Interviewer: The target is a UDP-2,4-diacetamido-2,4,6-trideoxy-beta-L-altropyranose hydrolase from Cytophagales: MNRILFRADGNAQIGLGHVMRCLALADMLTGEFSMRFSIVEPTSEVSALIENAGLSVNPLPLSTQQADFLDQIQSDDIVVLDGYAFDESFQKAVQSRAKKLVFIDDLVAGHQVADVVINHAGGVATTDYDASSDTQFCLGPHYALLRPEFLQPEGFGEAPTAGPIFVSLGGADPQNTSLTVLEAIQQVDVTLPVHIVLGPFHPNRQAIEDARNKLPNLTILQNLSAPQMVSELQQCSLAITACSTISYEVCAINRPLIAIVTADNQARLAQFLSEEKLALSVNFPTLLTRMKPVLALDQLLKFAIQSFQFSPENTVETLANQRRFFDGRSPERFRTLFRQLSA

The starting design is a 92-residue minibinder: GYADAEVESGDGTYKVRVELDDDEVLSIFILDKKTNEVMALEAVLDAEKLSEDTLRVRAIKARYDKKGKLVEKHVVIEIDKKTNDAKAEVSD

Predicted starting complex, target first:
């Protein structure tokens, strides 16, 4: 049986994004490959996450991590790396030992040596990379590394016209953008239910609870599983989210989307979503620090919601574009790729 | 209140909203219909009362391009306060 060896780290300092992308790919390859996961000093919770995905966990000591990992590689391994610490020199060392090297990237930086580079970010082309002539590229949402519940070629049905407005601004939401969105919805004179998802460490849940005084149809949700998230998005008539992985999940479910830039590193994703007309993007401009600001974010969001309501033909185009980019067939594409790599 | 305008210019098609408190401009929002981007304009450069019923506002639309260069455009908006109709122009 062909073998895959994953290498990524995940902890409180760096988060779980690299691990989760690897596990998304592993799920697509289940039943065809023998898969292992090497990770520096995982917590029991992270080990369980990987084991529950059907992979054996090989913990690495921090001090010897690179040498120990290289010693584990066998000549019939396909190695998958995800992380910022795996520079060109390390990747060449992996290549000298492995059958093939696959690198999951999101930086578009440096000279690429891997046999395959995966980058599911939109708006990236092969010409943006400096790479070996032998490098194969898997770029854009056709190679989306999403949870399996979001990868359905048959789709999720048509968007309801009168379903709840769904709101999700991410785990911590330190600026309480969630509250500002609710204040904007209140001002639009919308009678639809509002369903808002809060992260476990949201800084001011009480302010969100108090918003019920002016939004009696507000439902506050927390700790949603993937199937529960799919159910919420299927039912919604509009999603208002941060420009992050949740935006891709909305597009995969195929629902109208307002995407809010909440951090500077989200600008490229926001640009992709807006220029390809996958979402209406709301950019809270950091440029205002150079000039006297006259901006109220709740009024900007009100304008965005109202602009969306007055242009129903844009909704049809947006939903068609989302389906074109997010067709639910990345598992088929990755299975084909990895079968070729193992031949 | 607010006044809205639809704008055709050399670089695109826009929907512009000016939020007002009497004669005072509170904010100016723009939807760029080509890029599907909604933003606030950076600054009100001036607001001039042309008549009892007409206000002219000048503001800056600014963004960083893909290469990190700051690109600035000027937006001039004339508002008929009786109707809340507006006309706008976008220029370099």
């Amino acid at each position: 049986m062909n073998r895959i060896l994953f290498r990524a780290d995940g902890n409180a300092q760096i988060g779980l994004g690299h691990v989760m992308r690897c596990l998304a790919l592993a799920d697509m390859l289940t039943g065809e490959f023998s898969m292992r996961f090497s990770i520096v000093e995982p917590t029991s919770e992270v080990s369980a996450l990987i084991e529950n995905a059907g992979l054996s966990v090989n913990p690495l000591p921090l001090s010897t991590q690179q040498a120990d990992f290289l010693d584990q590689i066998q000549s019939d391994d396909i190695v998958v790396l995800d992380g910022y610490a795996f520079d060109e020199s390390f990747q060449k060392a992996v290549q000298s030992r492995a059958k093939k090297l696959v690198f999951i990237d999101d930086l578009v930086a440096g000279h690429q040596v891997a046999d395959v580079v995966i980058n599911h970010a939109g708006g990236v082309a092969t010409t943006d990379y400096d790479a070996s002539s032998d490098t194969q590229f898997c770029l854009g949402p056709h190679y989306a590394l999403l949870r399996p519940e979001f990868l359905q070629p048959e789709g999720f049905g048509e968007a309801p016209t009168a379903g709840p407005i769904f709101v999700s601004l991410g785990g911590a939401d330190p600026q309480n953008t969630s509250l500002t969105v609710l204040e904007a919805i209140q001002q639009v004179d919308v009678t639809l239910p509002v369903h808002i998802v809060l992260g476990p460490f949201h800084p001011n849940r009480q302010a969100i609870e108090d918003a019920r005084n002016k939004l009696p149809n507000l439902t506050i949700l927390q700790n949603l599983s993937a199937p529960q998230m799919v159910s919420e998005l299927q039912q919604c008539s509009l999603a208002i989210t941060a420009c992050s992985t949740i935006s891709y999940e909305v597009c995969a479910i195929n629902r109208p989307l307002i995407a809010i830039v909440t951090a500077d590193n989200q600008a490229r994703l926001a640009q992709f979503l807006s220029e390809e007309k996958l979402a209406l993007s709301v950019n809270f401009p950091t440029l205002l620090t150079r000039m006297k600001p006259v901006l109220a974010l709740d009024q900007l969001l009100k304008f965005a919601i109202q602009s969306f309501q007055f242009s129903p033909e844009n909704t049809v185009e947006t939903l068609a574009n989302q389906r074109r980019f997010f067709d639910g067939r990345s598992p088929e594409r990755f299975r084909t790729l990895f079968r070729q790599l193992s031949a | 209140g607010y006044a809205d305008a639809e704008v055709e210019s050399g670089d695109g098609t826009y929907k512009v909203r000016v939020e007002l408190d009497d004669d005072e401009v509170l904010s100016i929002f723009i939807l760029d219909k080509k890029t599907n981007e909604v933003m606030a304009l950076e600054a009100v450069l001036d607001a001039e009362k042309l008549s009892e019923d007409t206000l002219r506002v000048r503001a800056i639309k600014a963004r960083y391009d893909k290469k990190g260069k700051l690109v600035e455009k000027h937006v001039v908006i004339e508002i008929d306060k009786k109707t809340n109709d507006a006309k706008a122009e976008v220029s370099d």

Where do they meet?

Designer: The structures are computed, so every effect on binding is a prediction rather than a measurement. The site is a target strand, L280 to N283, and its neighboring helices. Binder N36 and V38 pair with that strand through backbone hydrogen bonds, while binder K15, R17, F29, L31 and V38 surround target F303. Any residue numbered above 92 is the target's.

Interviewer: Does E to Y at position 42 do anything to binding?

Designer: Yes, it is predicted to weaken it. E42 sits in a loop against target L287. The tyrosine variant can't be placed reliably on the target, so its contacts offer no explanation. Glutamate stays.

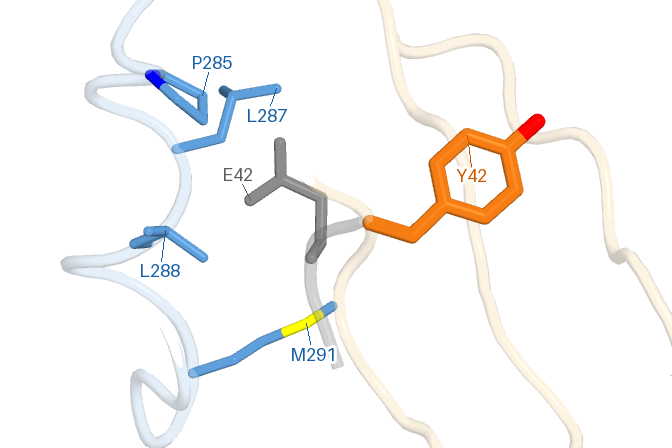
E to Y at position 42, overlaid on the earlier pose, with the old side chain gray, the new one orange and target P285, L287, L288 and M291 blue. The close-ups each come from a single predicted structure, whose polar contacts are dashed; some don't hold up in repeat predictions, and the text doesn't count them.

Interviewer: Does T to V at position 35 make the association less stable?

Designer: No, the modeled association becomes far more stable. This loop residue keeps its backbone hydrogen bond to target S274 and now rests against E275, while binder N36 gains contact with L280. Replacing a hydroxyl with a methyl may help the loop settle. This variant becomes the baseline, the best design so far, on which further mutations build.

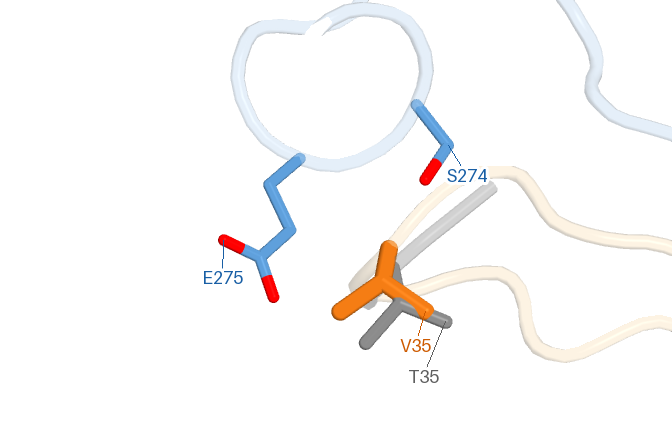
T to V at position 35, with target S274 and E275.

Interviewer: With E to I at position 19, would the binder hold on more firmly?

Designer: Yes, a firmer hold is predicted, and the mutation is kept. Both residues only graze target Q299 from strand 2, so contacts don't explain the gain. Isoleucine's preference for strands may contribute.

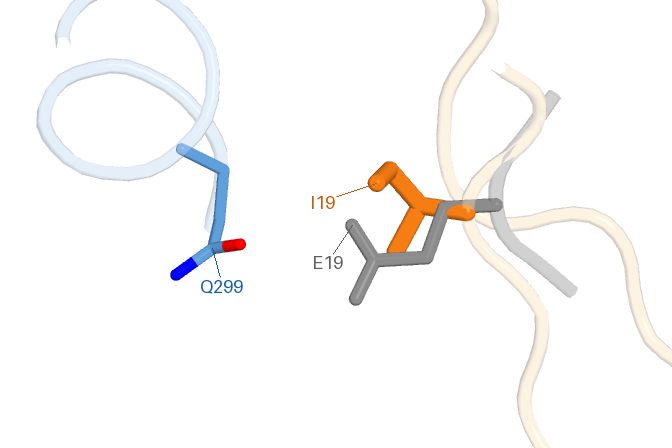
E to I at position 19, with target Q299.

Interviewer: Does E to R at position 37 affect binding?

Designer: Yes, predicted binding is much weaker, so the baseline stands. There, E37 on strand 4 brushes target S274, L280, S281 and N283. Arginine lies more closely against N283, but its bulk or reversed charge may cost more than that contact offers.

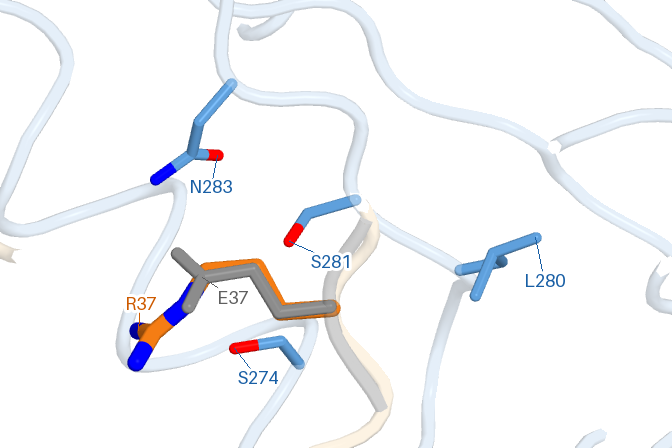
E to R at position 37, with target S274, L280, S281 and N283.

Interviewer: Does E to T at position 37 destabilize the association?

Designer: Yes, computed stability falls, although threonine forms hydrogen bonds to target S274 and S281. Both replacements remove a negative charge, which may be what matters. E37 stays.

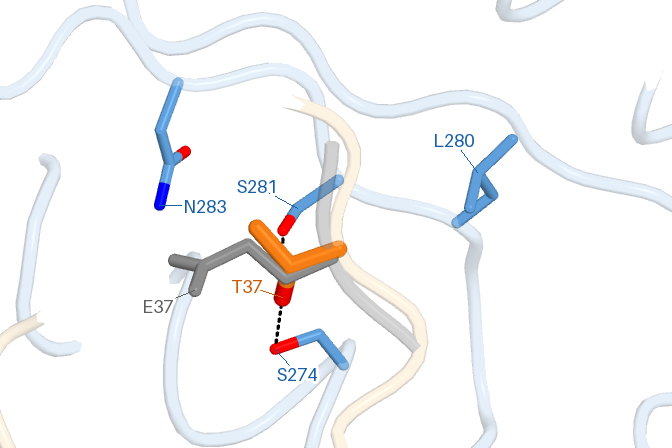
E to T at position 37, with target S274, L280, S281 and N283.

Interviewer: Would E to L at position 24 give a firmer hold?

Designer: No, a far looser one is predicted, and the mutation is dropped. Neither residue on strand 3 contacts the target consistently, and binder E42 even gains contact with target L287. The contacts leave this loss unexplained.

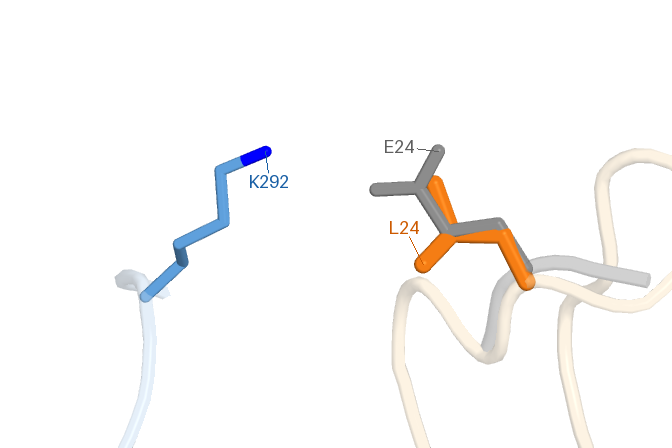
E to L at position 24, with target K292.

Interviewer: Does K to T at position 15 change binding at all?

Designer: Not really, the prediction is neutral, and K15 remains. Either side chain leans on target F303 from strand 2, suggesting that this contact needs neither lysine's length nor its charge.

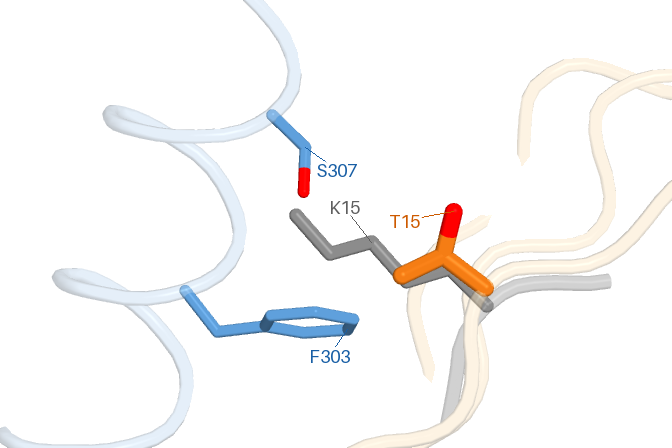
K to T at position 15, with target F303 and S307.

Interviewer: Does F to H at position 29 make the complex less stable?

Designer: Yes, far less stable in the model, so F29 stays. Both rings reach from strand 3 to target Q299, L300 and F303. Histidine is smaller and more polar, and probably suits this largely hydrophobic patch poorly.

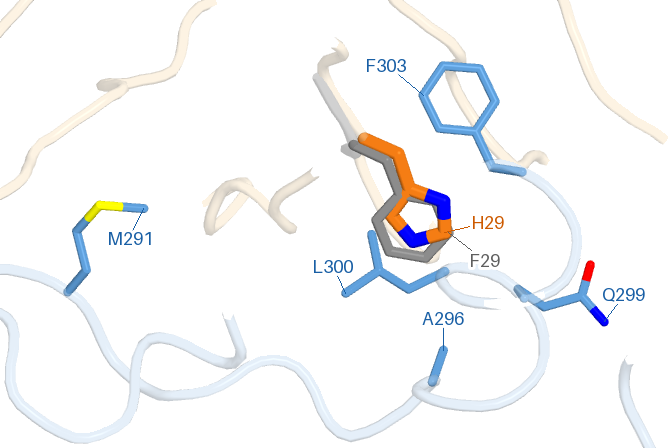
F to H at position 29, with target M291, A296, Q299, L300 and F303.

Interviewer: With R to T at position 63, would the binder grip more tightly?

Designer: No, the expected grip is much weaker. R63 on strand 6 forms a salt bridge with target E275, whereas short, neutral threonine makes no lasting contact. New contacts between binder E37 and target N283 apparently can't compensate, and arginine is retained.

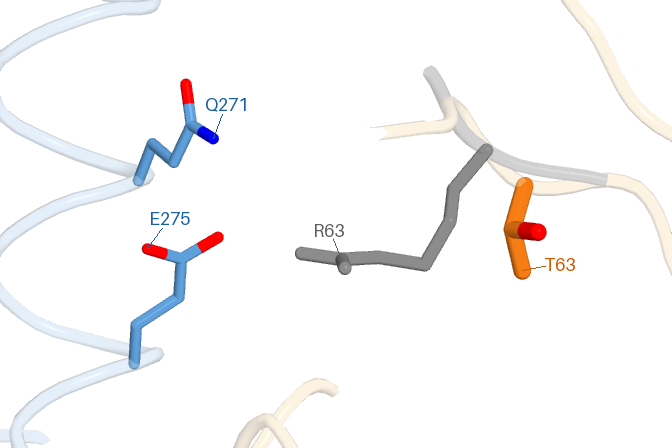
R to T at position 63, with target Q271 and E275.

Interviewer: Does Y to F at position 64 do anything to binding?

Designer: Not really, predicted binding is about the same. Y64 on strand 6 skims target Q271, and F64 hydrogen-bonds to it through the backbone. The hydroxyl seems dispensable, but the baseline keeps tyrosine.

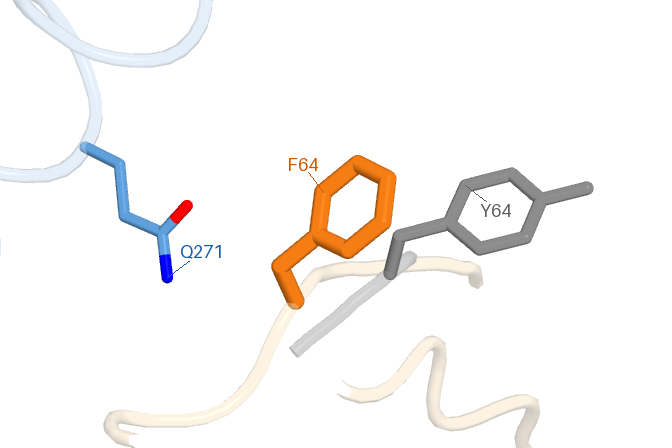
Y to F at position 64, with target Q271.

Interviewer: Is the association less stable with K to E at position 66?

Designer: Yes, it is computed to be less stable, so K66 stays. This loop lysine lightly touches target G123, Q271 and E275, while glutamate only brushes R268. A negative charge may be unwelcome near E275.

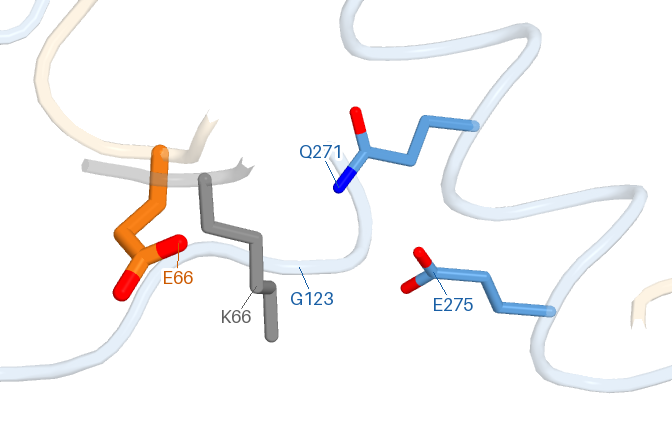
K to E at position 66, with target G123, Q271 and E275.

Interviewer: Would L to I at position 31 tighten the hold?

Designer: No, the predicted hold is far weaker, and the baseline is unchanged. L31 on strand 3 lies against target F303. Isoleucine keeps that contact and adds L280, and binder E37 gains a hydrogen bond to N283, so contacts don't explain the loss. Branching next to the backbone may fit badly here.

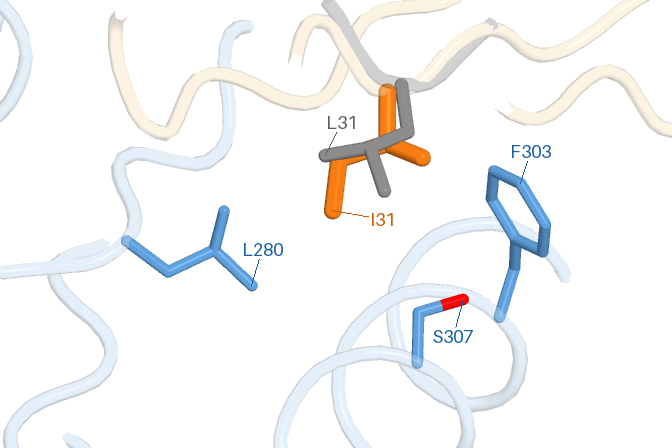
L to I at position 31, with target L280, F303 and S307.

Interviewer: Does R to F at position 63 alter binding?

Designer: Yes, it greatly weakens predicted binding. The variant's placement is uncertain, but phenylalanine cannot form arginine's salt bridge to target E275. Together with the threonine result, that suggests the charge matters. R63 remains.

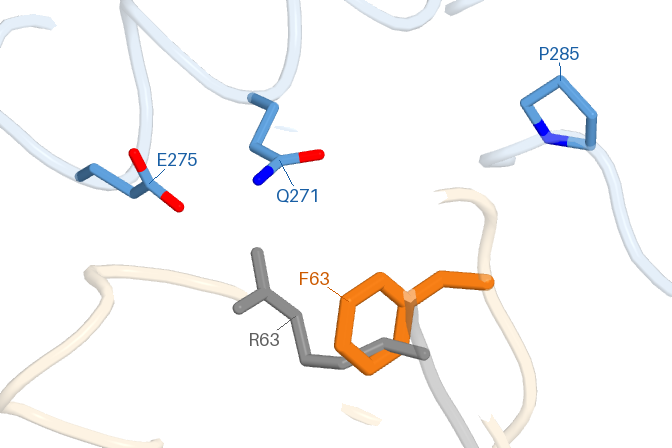
R to F at position 63, with target Q271, E275 and P285.

Interviewer: Does L to Y at position 31 destabilize the complex?

Designer: No, the modeled complex becomes more stable, making this the baseline. Tyrosine retains contact with target F303, adds L280 and S307, and hydrogen-bonds to N314. Its ring seems to cover the hydrophobic surface while its hydroxyl reaches the polar rim.

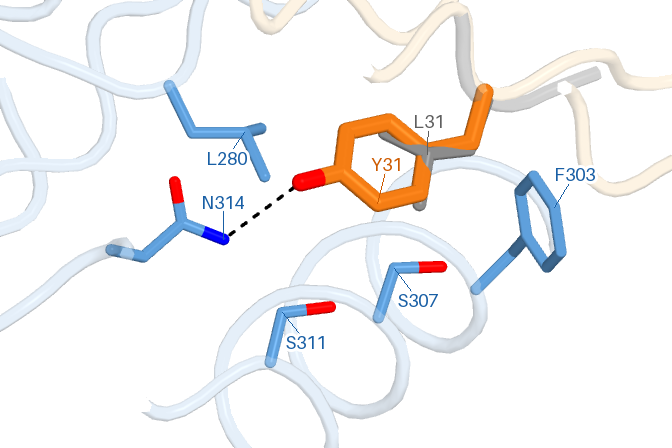
L to Y at position 31, with target L280, F303, S307, S311 and N314.

Interviewer: With E to K at position 37, would the binder hold more firmly?

Designer: No, less firmly by prediction, so E37 stays. Both residues graze target S274, S281 and N283. Binder K33 gains a salt bridge to E313 and a backbone hydrogen bond to N314, but binder V35 and R63 lose their interactions with E275, and A40 loses L300. The charge reversal may shift the wider interface.

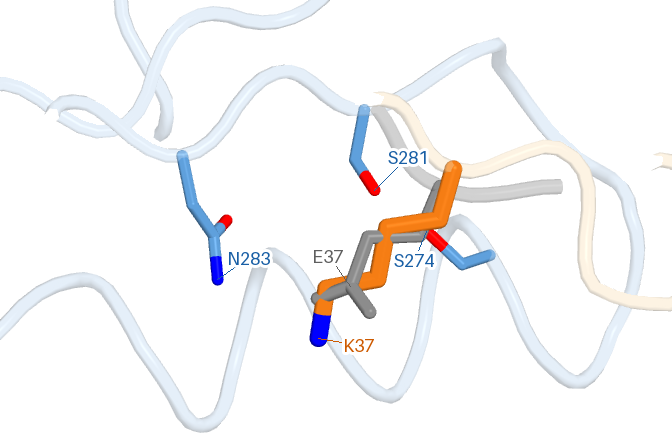
E to K at position 37, with target S274, S281 and N283.

Interviewer: Does S to G at position 27 have any effect on binding?

Designer: Yes, it strengthens predicted binding and joins the baseline. Serine on strand 3 scarcely reaches target A296, and glycine has no consistent contact. Elsewhere, binder I19 settles against Q299 and K33 bonds to E313 and N314, while V35 loses its S274 hydrogen bond and E275 contact. Removing the side chain may let the sheet sit differently.

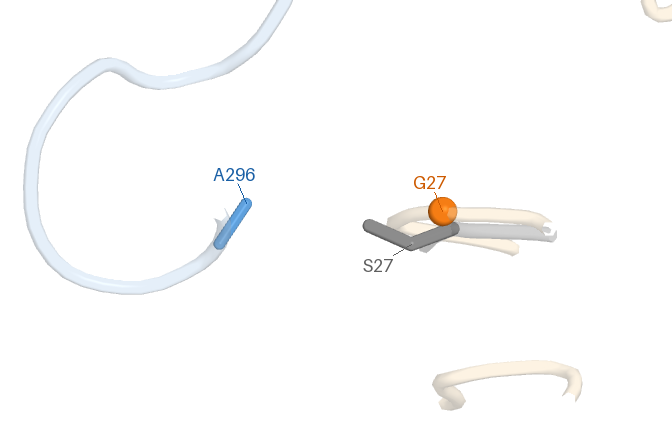
S to G at position 27, with target A296.

Interviewer: On this baseline, does E to L at position 24 make the association less stable?

Designer: No, computed stability is about the same, and E24 is kept. It now forms a salt bridge with target K292, which leucine gives up at little apparent cost. The same mutation is very costly on the earlier baseline, so its effect seems to depend on the surrounding design.

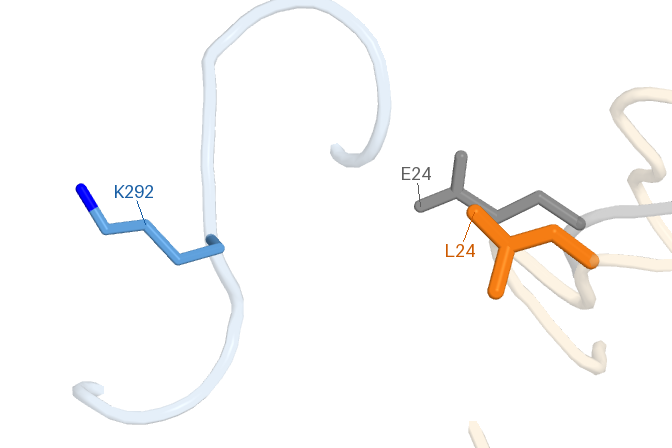
E to L at position 24, with target K292.

Interviewer: Which design comes out best overall?

Designer: The one carrying I19, G27, Y31 and V35: GYADAEVESGDGTYKVRVILDDDEVLGIFIYDKKVNEVMALEAVLDAEKLSEDTLRVRAIKARYDKKGKLVEKHVVIEIDKKTNDAKAEVSD

It is predicted to bind far better than the starting design, and its interface is modeled with confidence.

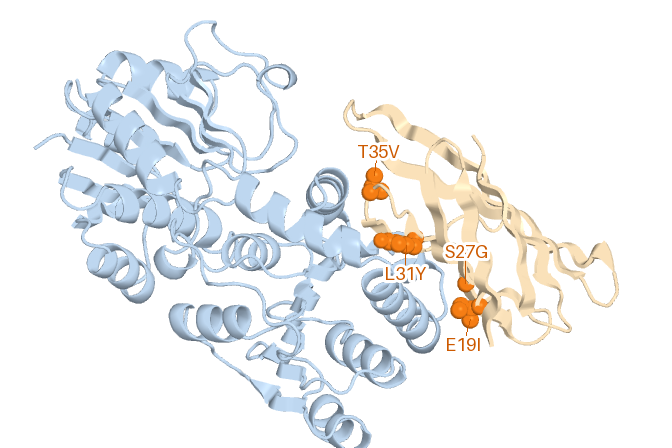
The final complex, with the target pale blue, the binder pale orange and side chains that differ from the start as orange spheres.

Interviewer: What does this target want from a binder?

Designer: The predictions favor a binder strand paired with target S281 and N283, here through N36, V38 and A40, beside a hydrophobic cover for target L280, L300 and F303. Binder V38 contributes to that cover, with phenylalanine preferred at 29 and tyrosine at 31, where it also hydrogen-bonds to target S311 and N314.

Around that core, they favor arginine at binder position 63 to meet target E275, along with lysine at 66, glutamate at 37, isoleucine at 19, valine at 35 and glycine at 27. Position 15 tolerates threonine, and 64 tolerates phenylalanine.

They disfavor histidine at 29, isoleucine at 31, tyrosine at 42, removing the charge at 37 or 63, and reversing it at 37 or 66. Leucine at 24 is neutral at best. Extra contacts alone don't ensure better predicted binding, as the mutations at 31 and 37 show.